Student: How does a small protein grip a surface that mixes oily side chains with acidic loops and exposed backbone? The target is an Imm1 family immunity protein from Streptomyces, and the design is a 65-residue minibinder.

Target sequence: MTTVQVEAFYRAHHLDAPDILTSAEDVDRMLDLLASGEKSETMASLYSKQRENLASGFPDHEFLVGVDRERGVGIVAFSDEVNYFPVGQYRQEGGDVEYCFTGNPREFPAGSEIPIALVRDAVVEFLLTGGKRPECIKWREG

Starting binder: SSILSDEQVEEIADELVTTAYEEGLSIVEFYDLMPELVIEYGSSSKEDKERVYAQARVFLFLRPR

Predicted structure:
Amino acid sequence: MTTVQVEAFYRAHHLDAPDILTSAEDVDRMLDLLASGEKSETMASLYSKQRENLASGFPDHEFLVGVDRERGVGIVAFSDEVNYFPVGQYRQEGGDVEYCFTGNPREFPAGSEIPIALVRDAVVEFLLTGGKRPECIKWREG
Amino acid sequence: SSILSDEQVEEIADELVTTAYEEGLSIVEFYDLMPELVIEYGSSSKEDKERVYAQARVFLFLRPR
Repeated sequence: MTTVQVEAFYRAHHLDAPDILTSAEDVDRMLDLLASGEKSETMASLYSKQRENLASGFPDHEFLVGVDRERGVGIVAFSDEVNYFPVGQYRQEGGDVEYCFTGNPREFPAGSEIPIALVRDAVVEFLLTGGKRPECIKWREG
Repeated sequence: SSILSDEQVEEIADELVTTAYEEGLSIVEFYDLMPELVIEYGSSSKEDKERVYAQARVFLFLRPR
């Protein structure tokens, strides 16, 4: 595979036709939209077209990405046979943080947030490797 | 052929998404569970599986996991 493609879902209309990412510039544009959107639109789900579907015809992975520009952080989560979350700075932090798909909140441990620059690096690595779990993130199994 | 009602498709998709959220299913576990639920509702048709999948994607995208 010499051309990489990622399908990204972060607005309601993407259910009809996903946003297609093929370059780091595309990643930056998506992240800017997540950062500039309403508090209800801060998260995307990503699927690499380079990975083969399961026998059922469905994807074998999901990469979740959220940003909060006001706080300078974001979240990533990777799933295949196992759920993976970043190793965070805080083991015991008060409550969870929320990132939203079109008004639907998803909760993450506050201690698992990472700097936005690292979120960007992870998404770019996911794209360019054809959908591998980004190694720039230190992961824990969830 | 399609034998599930629209209400049944929504019920299966809702159960699938709710279960995935409550049990912390991985994406592979999620897609392994879906056809089992369709069979429990009495269908083995490919069309009904695709209908449930489409509805579950709407719920996953638009609902918390």

Tutor: It has to cover the nonpolar groups while offering hydrogen bonds to any polar groups it takes out of water. Every structure and binding effect described here is computed, and none is measured.

Student: The first step is L62->V, in binder helix 3. The leucine rests on target T102 and makes a backbone hydrogen bond to target N104. What happens?

Tutor: Predicted affinity is about the same, so the starting design remains the current lead. Valine only grazes those residues, which suggests that the leucine's contacts contribute little.

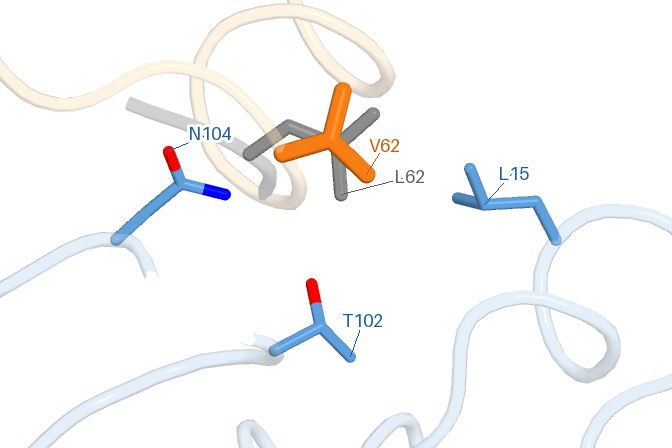
L62->V near target L15, T102 and N104, with the old side chain gray, the new one orange and target residues blue. Throughout, dashed lines are the polar contacts of just the one model drawn; the text counts only contacts that most of the models share.

Student: In helix 2, binder I27 nestles against target H61, E62, S79 and D80, with backbone hydrogen bonds to S79 and D80. What about I27->F?

Tutor: It scores below the current lead and is dropped. No reliable bound arrangement emerges, so the cause is uncertain, but the ring may be too bulky for this niche.

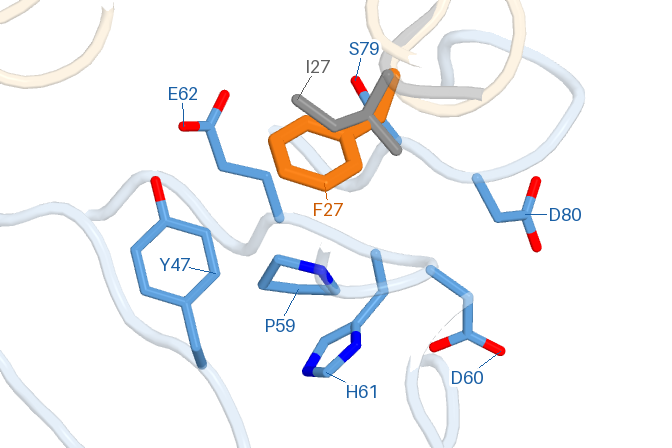
I27->F among target H61, E62, S79 and D80.

Student: Binder loop residue S26 hydrogen bonds to the backbone of target D80 and E81 and lies against E81 and V82. How does S26->T fare?

Tutor: The two score about level, and serine stays. Threonine keeps the bond to target D80, loses that to E81, and touches E81, V82 and N83. A small side chain with a hydroxyl seems sufficient.

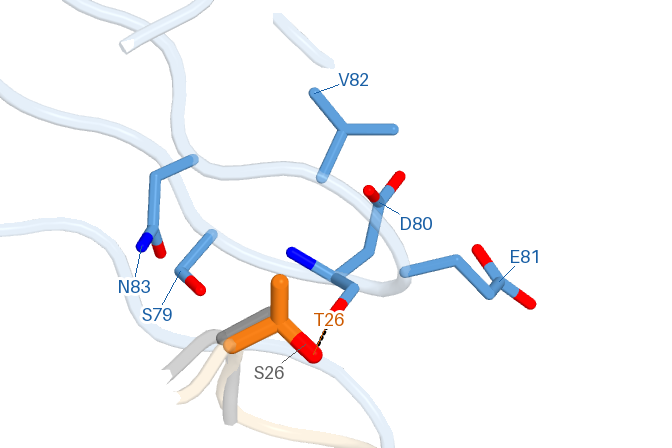
S26->T beside target D80, E81, V82 and N83.

Student: And Y21->L, in helix 1, where the tyrosine just brushes target E107?

Tutor: No real change in affinity is expected, and it isn't kept. Leucine leans on target R106, apparently a contact of little value.

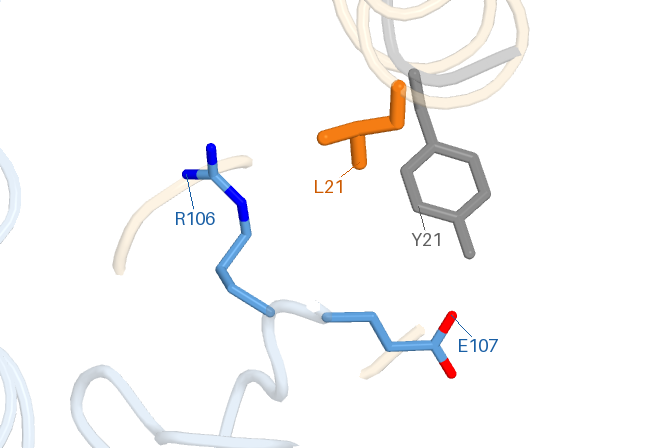
Y21->L with target R106 and E107.

Student: Binder F61, in helix 3, sits on a nonpolar patch formed by target F9, L15 and F101. What does F61->L do?

Tutor: By the model, the variant is about as likely to bind, so the current lead stands. Leucine covers the same residues, and binder L62 now reaches target F101. The patch seems not to require an aromatic partner.

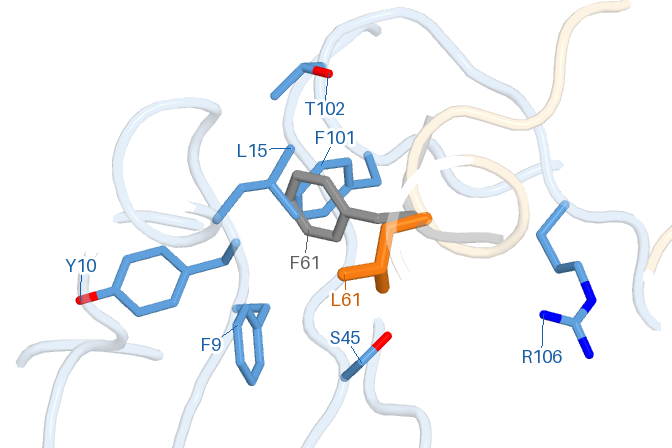
F61->L facing target F9, L15 and F101.

Student: R65->E reverses the charge of the binder's terminal side chain, which has no lasting contact with the target. Does that matter?

Tutor: Predicted affinity hardly moves, and arginine stays. Glutamate meets target P105, and binder L60 gains a backbone hydrogen bond to target N104, without evident benefit.

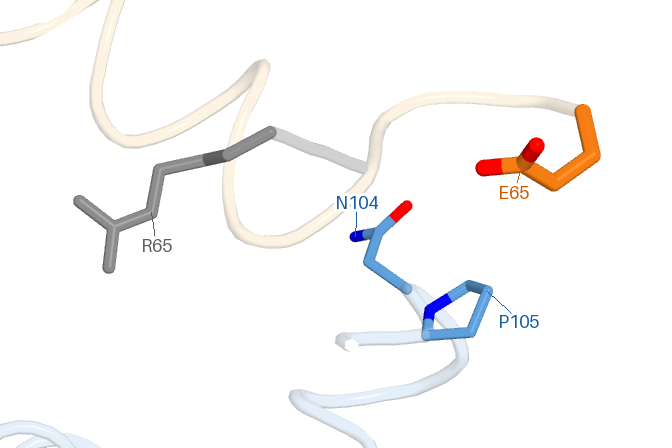
R65->E near target N104 and P105, with the old binder laid onto the new pose.

Student: What of S26->Y, at the serine that bonds to the backbone of target D80 and E81?

Tutor: This is expected to be a far weaker binder and is set aside. The model cannot place it with confidence. Since threonine is tolerated, size is the likely problem: tyrosine holds its hydroxyl much farther out, and its ring could crowd the target loop.

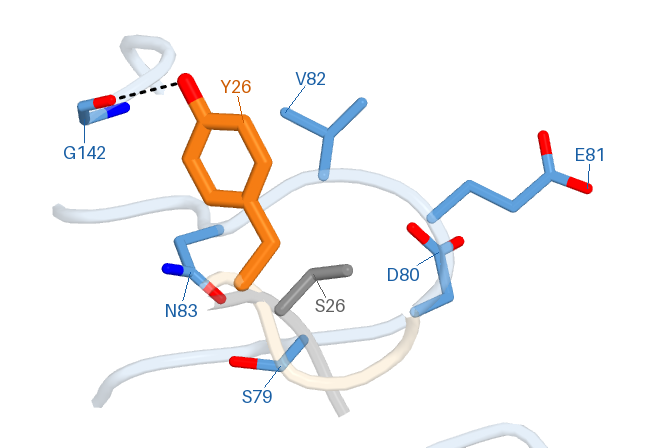
S26->Y alongside target D80, E81, V82 and N83.

Student: R63->G removes a side chain from the binder's tail, where arginine only skims target N104. What follows?

Tutor: Predicted affinity is higher, and this becomes the current lead. Glycine also just skims target N104, while binder L60 gains a backbone hydrogen bond to it. That bond appears with R65->E too, so the contacts alone don't explain the gain. Glycine may let the tail adopt a more comfortable shape.

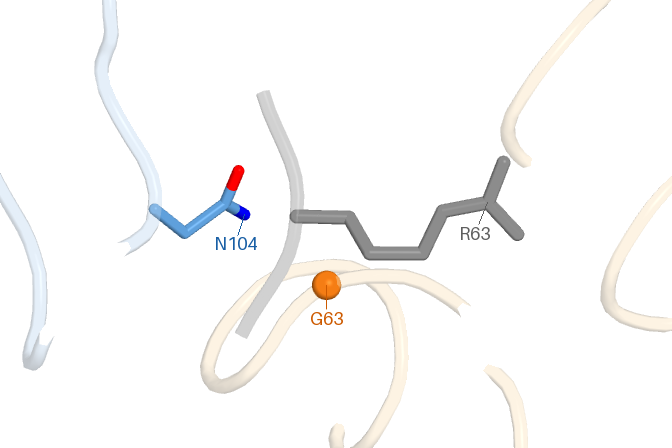
R63->G next to target N104.

Student: With G63 in place, binder F61 touches target F9, R11, L15 and F101 and makes a backbone hydrogen bond to T102. How about F61->V?

Tutor: That replacement is expected to reduce affinity, so it isn't carried forward. Valine still meets target F9, L15 and F101, but the R11 contact and T102 bond disappear, as does binder L60's bond to target N104. A new salt bridge from binder R57 to target E7 evidently doesn't compensate. Valine is shorter than leucine and less suited to a helix, and either could matter.

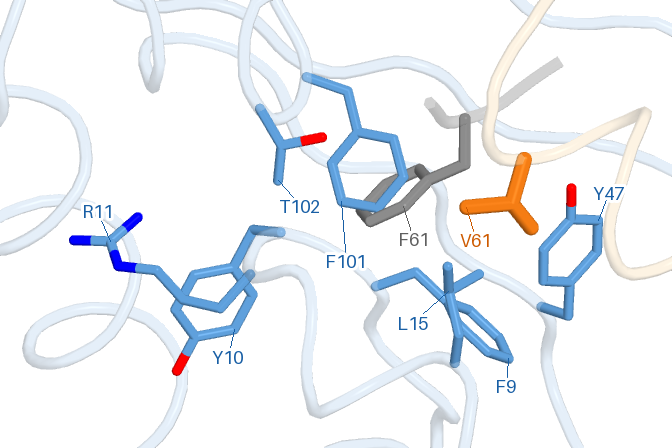
F61->V with target F9, R11, L15, F101 and T102.

Student: Binder Y21 has no persistent target contact in the current lead. What does Y21->L do in this setting?

Tutor: It scores about even, and tyrosine remains. Leucine again finds target R106, consistent with a peripheral position.

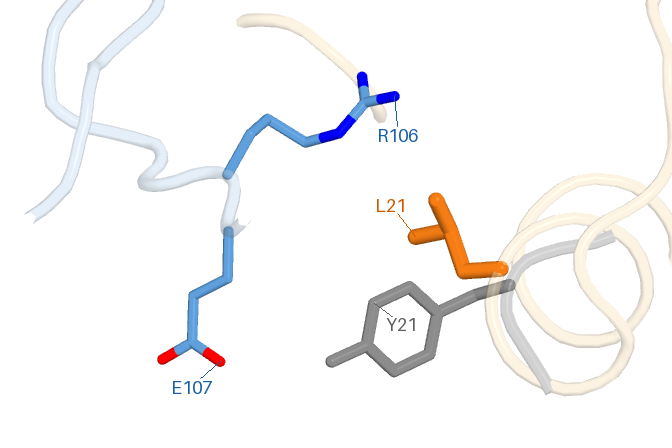
Y21->L near target R106 and E107.

Student: And F61->L on this background, with the ring on the nonpolar patch and against target R11?

Tutor: Expected binding strength is similar, so phenylalanine stays. Leucine keeps target L15, F101 and the T102 bond but leaves F9 and R11. Binder R57 and V58 settle on target L15, and binder L62 on target A12, perhaps making up the difference.

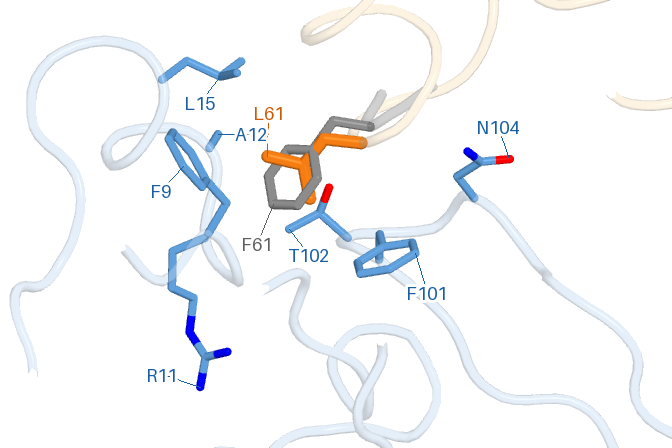
F61->L among target F9, R11, A12, L15, F101 and T102.

Student: Binder L62 now only grazes target T102 and N104. What comes of L62->F?

Tutor: The model finds it roughly as likely to bind, and the current lead is unchanged. The ring reaches target A12 and L15, while binder F61 loses its backbone bond to target T102. The effects may cancel.

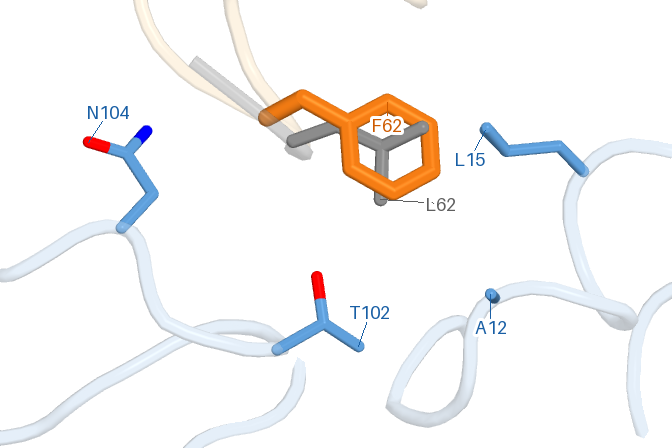
L62->F beside target A12, L15, T102 and N104.

Student: Binder G24, in the loop before helix 2, makes a backbone hydrogen bond to target N83. How does G24->L compare?

Tutor: It scores far below the current lead and is discarded. There is no trustworthy pose to inspect. Glycine can adopt backbone angles that strain other residues, and this loop may need them to line up with the target's strand.

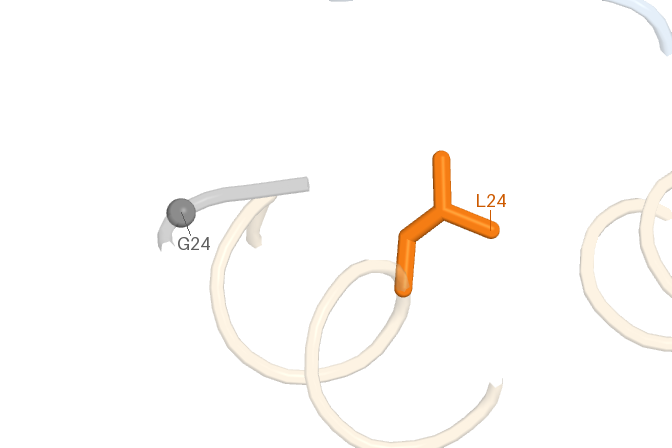
G24->L, with the variant laid onto the earlier design's pose and no target residue close enough to draw.

Student: P35->L replaces a helix 2 proline that has no steady hold on the target. What is the result?

Tutor: It is expected to enhance affinity, and it joins G63 in the current lead. Leucine reaches target S56. It also restores the backbone NH that proline lacks, so the gain could come from a steadier helix, the new contact, or both.

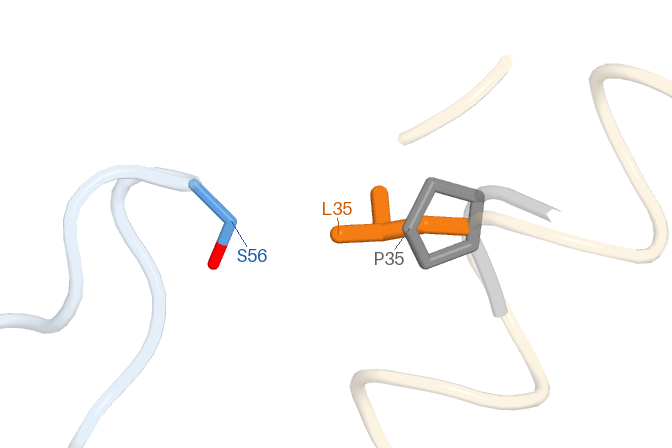
P35->L with target S56.

Student: One turn away, binder Y31 lies against target loop residues L54, F58 and P59. What about Y31->I?

Tutor: Predicted affinity is far higher, making this the current lead. Isoleucine keeps target L54 and F58 but gives up P59, which binder Y53 now touches. Binder V28 gains contact with target L54, and binder E50 with target F58, although binder I27 loses its backbone bond to target D80. A compact nonpolar side chain may let both helices fit more closely around this oily loop.

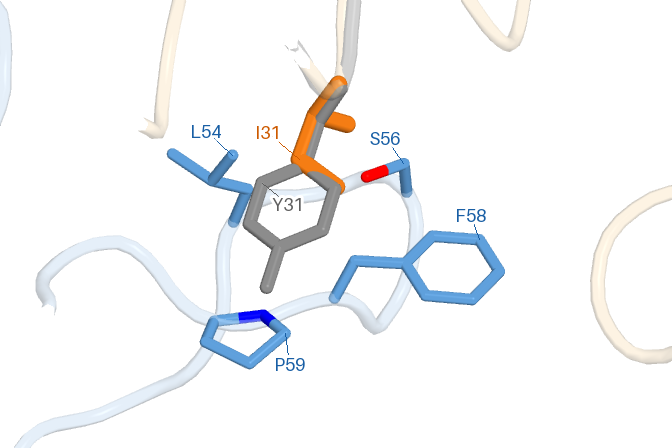
Y31->I against target L54, S56, F58 and P59.

Student: Binder F61 now contacts target F9, Y10, L15 and F101, with its backbone bond to T102. What does F61->M give?

Tutor: An essentially unchanged predicted affinity, so it isn't adopted. Methionine trades target F101 for R11 and keeps the rest, while binder R57 loses target L15. Like leucine, it probably has reach that valine lacks.

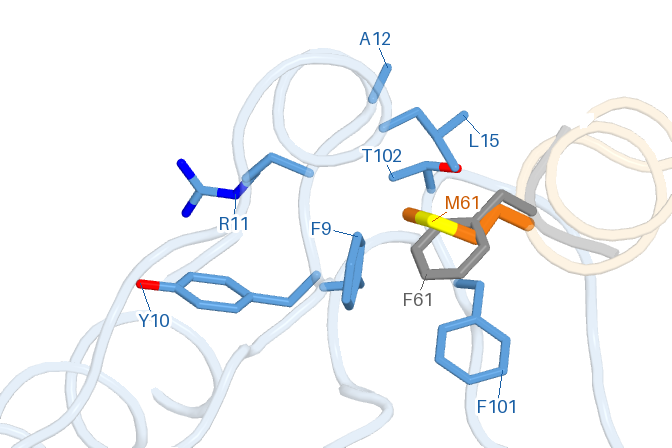
F61->M amid target F9, Y10, R11, L15 and F101.

Student: Which design comes out best overall?

Tutor: The one carrying R63->G, P35->L and Y31->I. It is expected to be a far stronger binder than the start, and its interface is predicted with confidence.

Final binder: SSILSDEQVEEIADELVTTAYEEGLSIVEFIDLMLELVIEYGSSSKEDKERVYAQARVFLFLGPR

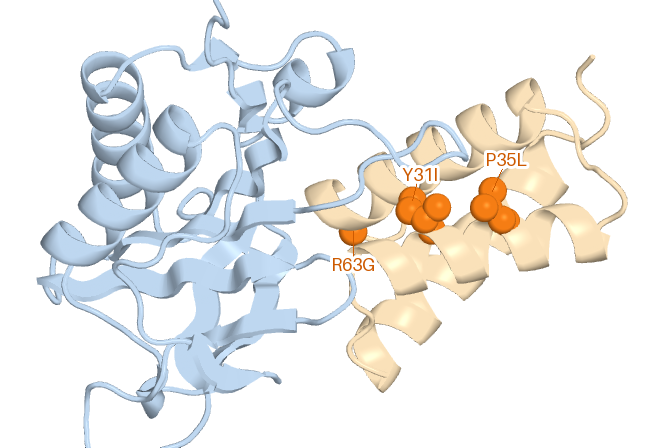
The whole final complex, with the target pale blue, the binder pale orange and side chains that differ from the start as orange spheres.

Student: So what does this target want from a binder?

Tutor: The predictions favor a close fit of binder residues 24 to 28 along target S79 to N83, held largely by hydrogen bonds involving backbone. That means glycine at 24, serine or threonine at 26, and isoleucine at 27, with V28 also meeting target L54.

Around target L54 to P59, they favor isoleucine at binder position 31 and leucine at 35, with binder M34 and Y53 helping to cover target F58. The patch at target F9, L15 and F101 suits a sizeable nonpolar residue at binder position 61, whether phenylalanine, leucine or methionine. Glycine is preferred over arginine at 63, while 21, 62 and 65 seem indifferent to the replacements tried.

The choices to avoid, by the model, are valine at 61, phenylalanine at 27 and, above all, bulky side chains at 24 or 26.